# Mutating a nanobody against a Flavobacterium histidine kinase

The target was a histidine kinase from Flavobacterium, possibly a single domain of it: MKTKGDIIIVEDDPDDWEVLLDVFDQVMDEHKYENRVIIFEDSTMVVDYLNECKADPFIIISDINMPFMNGYELQEKIHKDPLLGNKGTPYILMSTDNSTTNFFDNAAKSVQGYFNKPVDIDDYKVLITNLLSYWKKNLLPS

The starting nanobody, numbered sequentially along its chain: DVQLQESGGGLVQAGGSLRLSCAASGSIDDFTVLGWWRQAPGKEREFVARINILRGITLADSVKGRFTISIDSAENTLALQMNRLKPEDTAVYYCFAYESRKYWGQGTQVTVSS

Modelled complex:
């Protein structure tokens, strides 16, 4: 079932990576979710990993500003991939920038959400809880 | 229900080496993060080393060049090789594993005498 699939996180910043681990540990425990959480520190490895059938993605949550391949480029690569593009996996972008200009330029390419990264861990837990709850209720059976 | 058991701690002179090992009750290859954290008396637990599911390694700056983290899939263990040990490396070392929940071992004492 897709709703029990892997939660894919793409985050290159070591400080944000550890915050996300804490957020997911708490959210997954509070809601008794059993999804595996896979964090990629290098966006360039994501498509090949997913195509090797080592993961069954439920949702992809990606930072935007990353070296070599940013979050928009990663989304486009997933969208155009012959196998991954047909799965309909939600793709969520996380930004430190309050501007929405770049979002409008790219939103028509199957981006399912665009959010500012919360500074406070409690706000981050709320965001992640809302995202997971929403997509667990709204994702169609594949 | 995951059990982690550290071994290999002890007393060693400065400049010496120790190898820590962590045995897991489940398959160690199934965790998305494995690592080592440490806690000195009166201090908060601090990060030492981790290895992700792609076998990417991150080390704390204070241990880079001295410590090595590895997985032995055949023995189902996580290892921390500690070389050129310093008195400030004195701490209880905890094995850490993550999949959807955090799991901690009970810790093993490492003491580095001057």
């Amino acid at each position: 079932m897709k709703t029990k699939g892997d939660i894919i996180i793409v985050e290159d910043d070591p400080d944000d990576w550890e915050v996300l681990l804490d957020v997911f540990d708490q959210v997954m425990d509070e809601h008794k979710y059993e999804n595996r959480v896979i964090i990629f520190e290098d966006s360039t490895m994501v498509v090949d990993y997913l195509n090797e059938c080592k993961a069954d993605p439920f949702i992809i949550i990606s930072d935007i500003n990353m070296p070599f391949m940013n979050g928009y480029e990663l989304q486009e690569k997933i969208h155009k991939d012959p196998l991954l593009g047909n799965k309909g996996t939600p793709y969520i972008l996380m930004s430190t920038d309050n501007s929405t200009t770049n979002f409008f330029d790219n939103a028509a390419k199957s981006v399912q959400g665009y959010f500012n990264k919360p500074v406070d861990i409690d706000d981050y837990k709320v965001l992640i809880t809302n995202l997971l709850s929403y997509w667990k209720k709204n994702l169609l059976p594949s | 229900d995951v059990q982690l058991q550290e071994s290999g701690g002890g007393l060693v002179q400065a400049g010496g080496s120790l190898r820590l090992s962590c045995a897991a009750s489940g398959s160690i290859d199934d965790f998305t993060v494995l690592g080592w954290w440490r806690q000195a008396p009166g201090k908060e637990r601090e990060f030492v080393a981790r290895i992700n599911i792609l076998r990417g390694i991150t080390l704390a700056d204070s241990v880079k060049g001295r410590f090595t983290i590895s997985i032995d899939s055949a023995e189902n263990t996580l290892a921390l090789q500690m070389n050129r040990l310093k008195p400030e490396d004195t701490a209880v070392y905890y094995c850490f594993a993550y999949e959807s929940r955090k799991y901690w071992g009970q810790g093993t004492q490492v003491t580095v005498s001057s």

The structures and binding effects described here, however plausible, were computed rather than measured.

## T32F, S100N and K102R

The first design changed Thr32 in the binder's CDR1 loop and Ser100 and Lys102 in CDR3. Their contacts were unknown, because the starting nanobody could not be placed reliably on the target. Set against the start, the variant was a weaker predicted binder. It had no dependable placement either, and the start remained the working design.

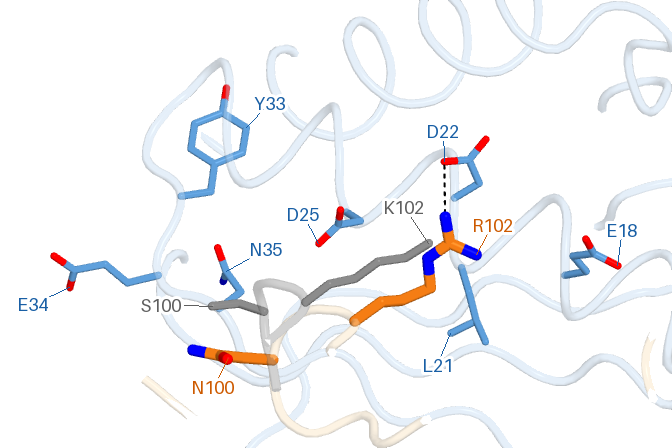
K102R and S100N near target Asp22, Asp25 and Glu34, with old side chains gray, new ones orange and target residues blue. Dashes in these pictures mark polar contacts in a single prediction; the text follows the consensus of the predictions, so the two can differ.

## Y98G and R101W

These CDR3 mutations removed the ring of Tyr98 and put an indole in place of Arg101, neither of which had known partners. The result was modelled as a looser binder than the working design. Its position was too uncertain to suggest why.

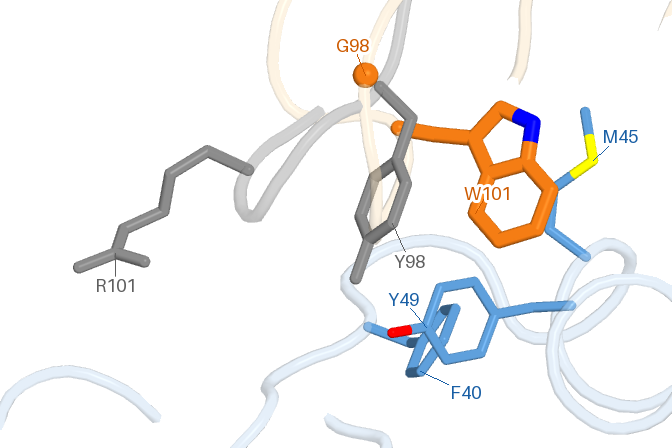
R101W and Y98G near target Phe40, Met45 and Tyr49, with the old binder laid onto the new pose.

## R50N, N52D and E99Y

Arg50 and Asn52 in CDR2 changed along with Glu99 in CDR3, all without assignable contacts. With these mutations, the binder's predicted hold loosened. Again there was no trustworthy interface to interpret.

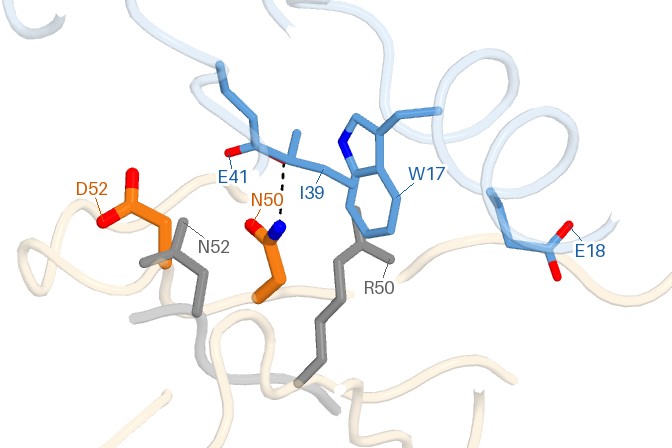
R50N and N52D near target Trp17, Glu18 and Glu41.

## N52T, L54F and E99R

Still on the unplaced starting nanobody, this design altered Asn52 and Leu54 in CDR2 and reversed the charge of Glu99. Predicted affinity rose sharply, and it became the working design.

A defined complex appeared. Phe54 lay against target Ile38, Phe40, Met45 and Tyr49, while Arg99 rested on target Arg36 and made a backbone-to-backbone hydrogen bond with target Val37. Thr52 had no consistent partner. Covering the hydrophobic patch plausibly helped, but no single mutation could be credited.

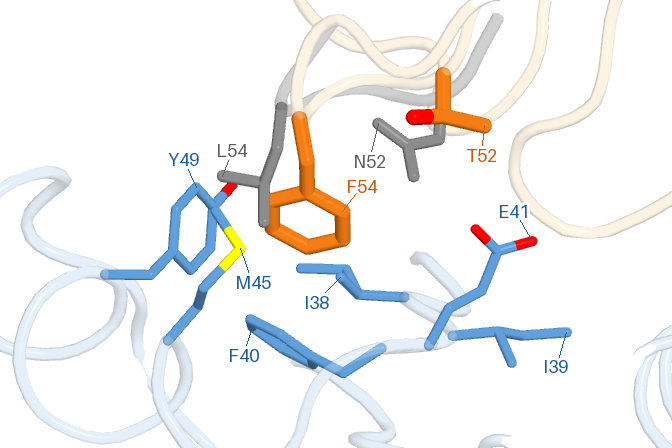
L54F and N52T near target Ile38, Phe40, Met45 and Tyr49.

## Y98H, R99V and R101K

In CDR3, Tyr98 touched target Leu21, Asp25 and Val37, Arg99 lay along target Arg36 and Val37, and Arg101 formed a salt bridge with target Asp29. The variant was expected to bind less tightly and was dropped.

Val99 kept the backbone bond and Lys101 the salt bridge, but His98 no longer reached target Asp25. Thr32 also lost target Arg36, and Ser100 its bond to target Asn35. A smaller, more polar ring at 98 may have suited its hydrophobic neighbours poorly.

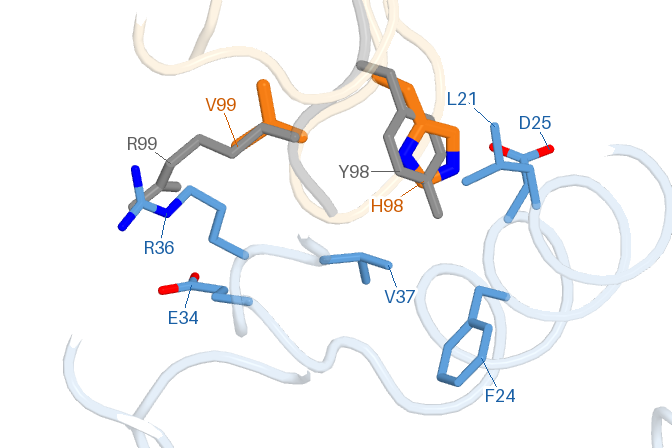
Y98H and R99V near target Leu21, Asp25, Arg36 and Val37.

## G56S, I57T and T58H

Gly56, Ile57 and Thr58 in CDR2 made no lasting contact with the target. The binder with all three replaced was a stronger predicted hit and was carried forward. Ser56 hydrogen-bonded to target Glu41 and His58 leaned on target Pro14, while Thr57 stayed free. The gain probably came from engaging an idle stretch of loop.

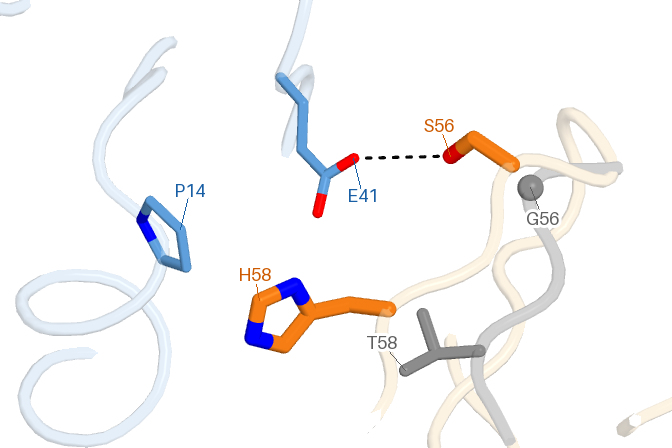
T58H and G56S with target Pro14 and Glu41.

## T32Y, T52G and R99E

Thr32 and Arg99 both touched target Arg36 and bonded to the backbone of target Val37, and Thr52 now met target Trp17. Against the working design, this variant was a far weaker predicted binder. It lost its defined placement. Tyrosine may have been too bulky so close to the target strand, though the other mutations could also have been responsible.

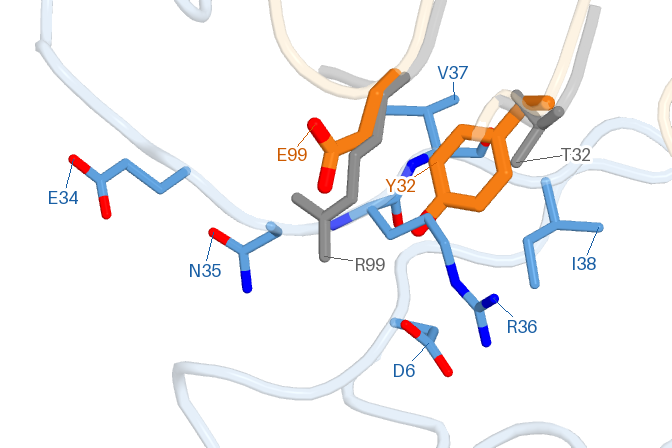
T32Y and R99E near target Arg36 and Val37, with the variant laid onto the earlier design's pose.

## I53M

Ile53 in CDR2 sat against target Tyr49. With methionine there, the binder was predicted to be about as tight as the working design, and isoleucine stayed. Met53 only grazed target Arg36, Ile38 and Tyr49, and Thr32 lost its contact with target Arg36. The longer chain apparently found no snug fit.

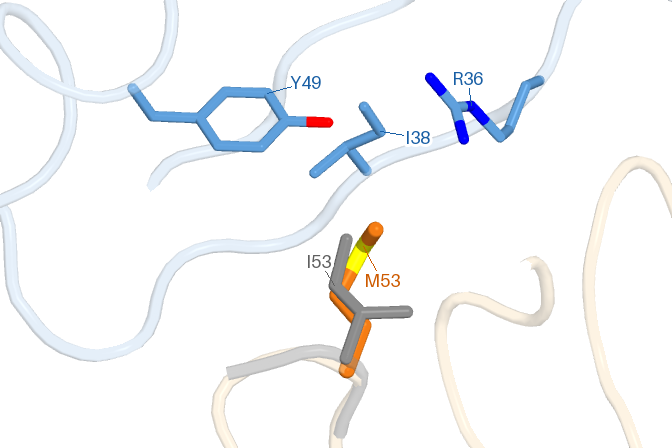
I53M with target Arg36, Ile38 and Tyr49.

## R50Y, Y98T and R101K

Arg50 lay on target Trp17 and formed salt bridges with target Glu18 and Glu41. Tyr98 covered target Leu21 and Val37, and Arg101 paired with target Asp29. With these mutations, the computed hold loosened greatly, and no reliable complex remained. Losing the charge at 50 and the ring at 98 were both likely costs.

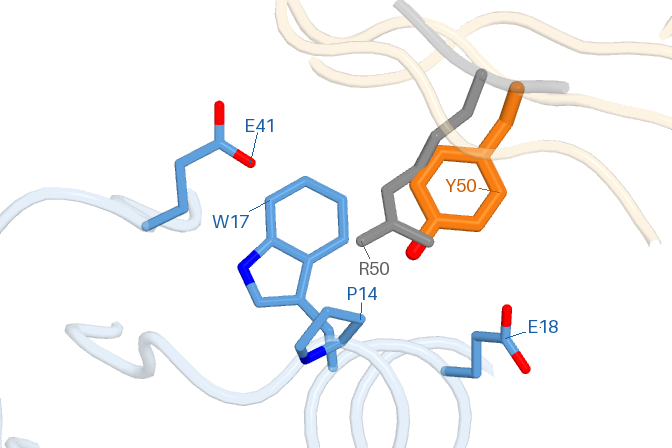
R50Y with target Trp17, Glu18 and Glu41.

## Y98F

This mutation removed only the hydroxyl from Tyr98, which rested on target Leu21 and Val37. Predicted affinity rose, and Phe98 joined the working design. It kept both contacts and added target Phe24, although Ser100 lost its hydrogen bonds to the backbone of target Glu34 and Asn35. This hydrophobic site seemed to prefer a ring with no polar group to accommodate.

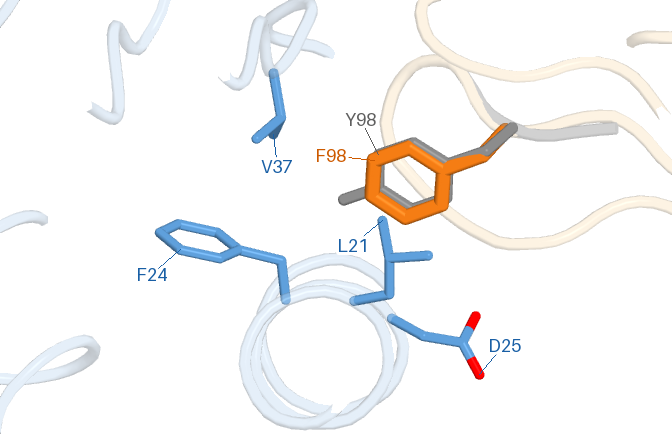
Y98F among target Leu21, Phe24, Asp25 and Val37.

## T32L, I53Y and S100L

Thr32 bonded to the backbone of target Val37 and touched target Ile38, Ile53 brushed target Arg36 and Tyr49, and Ser100 met target Glu34. The variant was expected to bind far less tightly, and it could not be placed with confidence. All three side chains had grown, and leucine cannot replace threonine's hydroxyl, so crowding or a lost hydrogen bond was plausible.

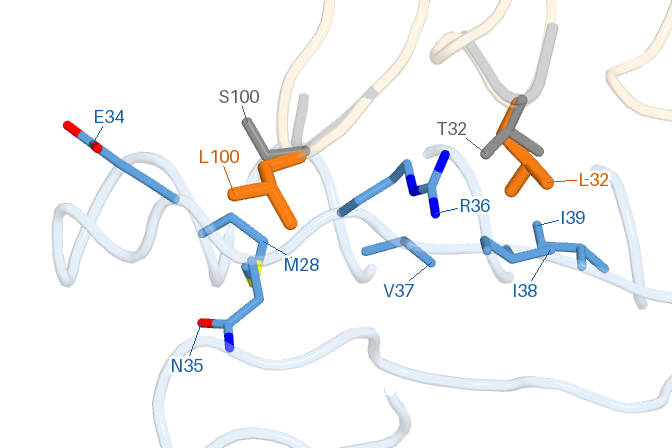
T32L and S100L near target Glu34, Val37 and Ile38, with the variant laid onto the earlier design's pose.

## F54H, F98Y and S100V

Phe54 covered the patch around target Phe40, Phe98 touched target Leu21, Phe24 and Val37, and Ser100 lay by target Glu34. The mutated binder was a weaker predicted hit.

His54 bonded to the backbone of target Ile39 but gave up target Ile38 and Met45. Tyr98 lost target Phe24, while Val100 gained target Met28. Making both rings more polar probably cost more than the new contacts returned.

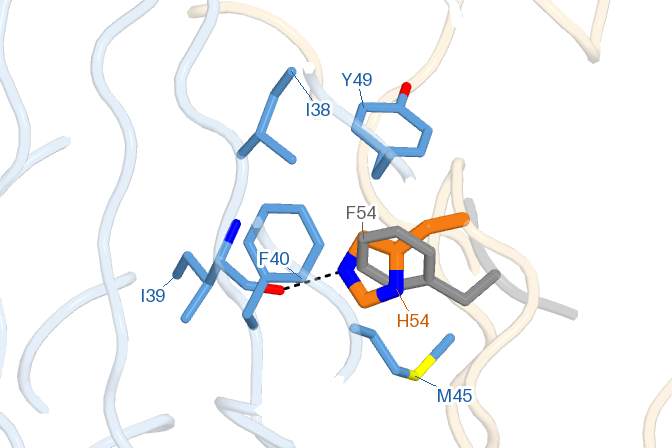
F54H with target Ile39, Phe40, Met45 and Tyr49.

## V33F and I53V

Val33 in CDR1 touched target Trp17, and Ile53 skimmed target Arg36 and Tyr49. Compared with the working design, the variant was a weaker binder in the model. Phe33 additionally reached target Leu21, and Arg101 gained target Met28, but Val53 lost target Arg36 and Phe54 lost target Ile38. Bulk at 33 may have nudged CDR2 out of position.

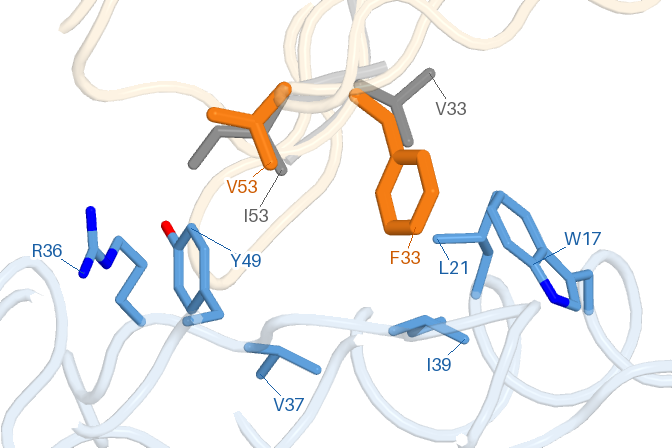
V33F and I53V near target Trp17, Leu21 and Tyr49.

## F54V and R101W

Phe54 contacted target Ile38, Phe40, Met45 and Tyr49, while Arg101 touched target Asp25 and paired with target Asp29. The resulting binder was predicted to be tighter and became the working design.

Val54 retained only target Phe40 and Tyr49. Trp101 gave up the salt bridge but spread along the target helix over Asp25, Met28, Asp29 and Lys32. Phe98 gained target Asp25 and Ser100 target Met28, though Arg99 came close to the like charge of target Arg36. The broad indole may have outweighed the losses, but neither mutation was tested alone.

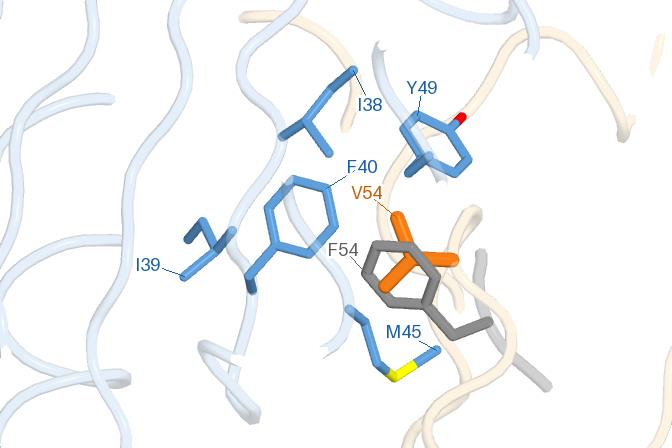
F54V with target Ile38, Phe40, Met45 and Tyr49.

## T32Q, F98Y and K102R

Thr32 lay along target Arg36 to Ile38, and Phe98 touched target Leu21, Asp25 and Val37. Lys102 contacted target Leu21 and Asp25 and formed a salt bridge with target Asp22. With these mutations, the predicted hold loosened drastically, leaving no dependable pose. Tyrosine at 98 had been compatible with a defined complex before, which cast suspicion on the larger residues at 32 and 102.

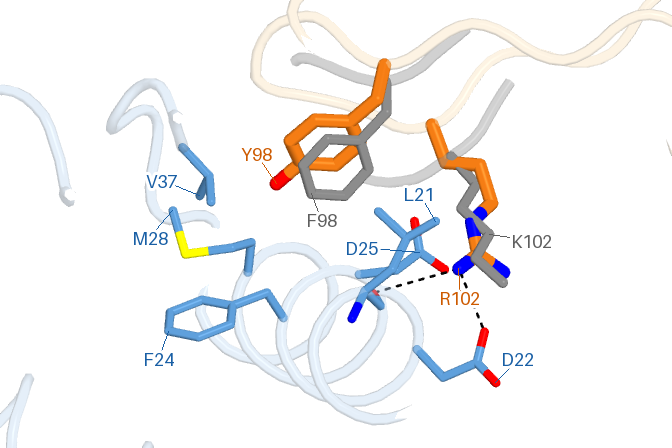
K102R and F98Y near target Leu21, Asp22 and Asp25.

## F96M, R99I and S100R

In CDR3, Phe96 touched target Leu21, Arg99 sat beside the positive target Arg36, and Ser100 bonded to the backbone of target Glu34 and Asn35. Computed affinity rose, and all three mutations were kept.

Ile99 lost arginine's hydrogen bond to target Glu34 but preserved the contact with target Arg36 and the backbone pairing with target Val37. Arg100 kept serine's contacts. Met96 only grazed target Leu21, which the binder's framework Trp37 now met, and Ile53 settled onto target Tyr49. Relief of charge repulsion at 99 was a reasonable explanation, though not an isolated one.

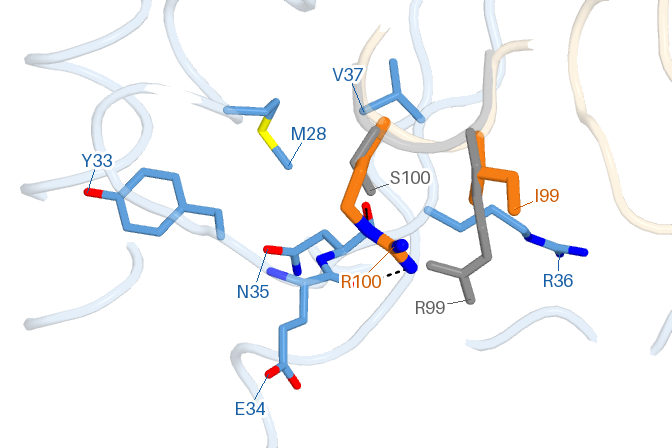
S100R and R99I near target Glu34, Asn35, Arg36 and Val37.

## R50P, T52R and R100M

Arg50 bridged target Glu18 and Glu41, Thr52 lightly touched target Trp17 and Ile39, and Arg100 engaged target Met28, Glu34 and Asn35. This variant was expected to bind much less tightly and was set aside. No reliable placement survived. Proline could not make the salt bridges and may have distorted CDR2, while arginine at 52 may have lacked room.

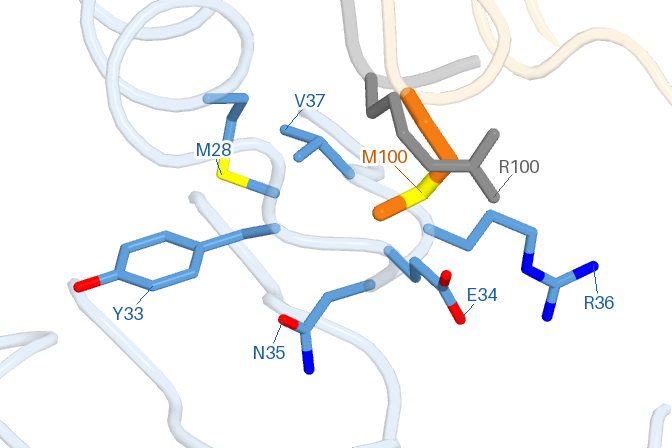
R100M near target Met28, Glu34 and Asn35, with the variant laid onto the earlier design's pose.

## The accumulated mutations

The best design carried N52T, L54V, G56S, I57T, T58H, F96M, Y98F, E99I, S100R and R101W. It had a confidently modelled interface and was predicted to bind far better than the start.

Its sequence: DVQLQESGGGLVQAGGSLRLSCAASGSIDDFTVLGWWRQAPGKEREFVARITIVRSTHLADSVKGRFTISIDSAENTLALQMNRLKPEDTAVYYCMAFIRWKYWGQGTQVTVSS

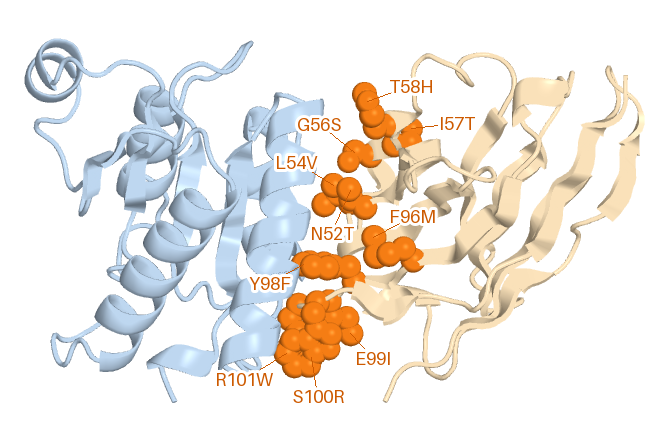
The whole final complex, with the target pale blue, the binder pale orange and side chains that differ from the start as orange spheres.

## What this target wants from a binder

The predictions favored a CDR3 that spanned the target helix around Asp25 and the strand at Val37. On the binder, that meant phenylalanine at 98 for target Leu21 and Val37, a broad tryptophan at 101 along the helix, and lysine at 102 for target Asp22. Positions 99 and 100 hydrogen-bonded to the target backbone and accepted several side chains, with uncharged isoleucine at 99 beside target Arg36 in the best design.

Elsewhere, they favored a small threonine at 32 against the target strand, valine at 33 on target Trp17, and arginine at 50 between target Glu18 and Glu41. Hydrophobic residues at 53 and 54 suited the patch around target Tyr49, and histidine at 58 reached target Pro14.

They disfavored polar rings at 54 or 98, larger residues at 32 or 33, and replacement of binder Arg50 or Lys102. Of these preferences, only phenylalanine over tyrosine at 98 came from a single mutation, and the rest were inferred from mutations made together.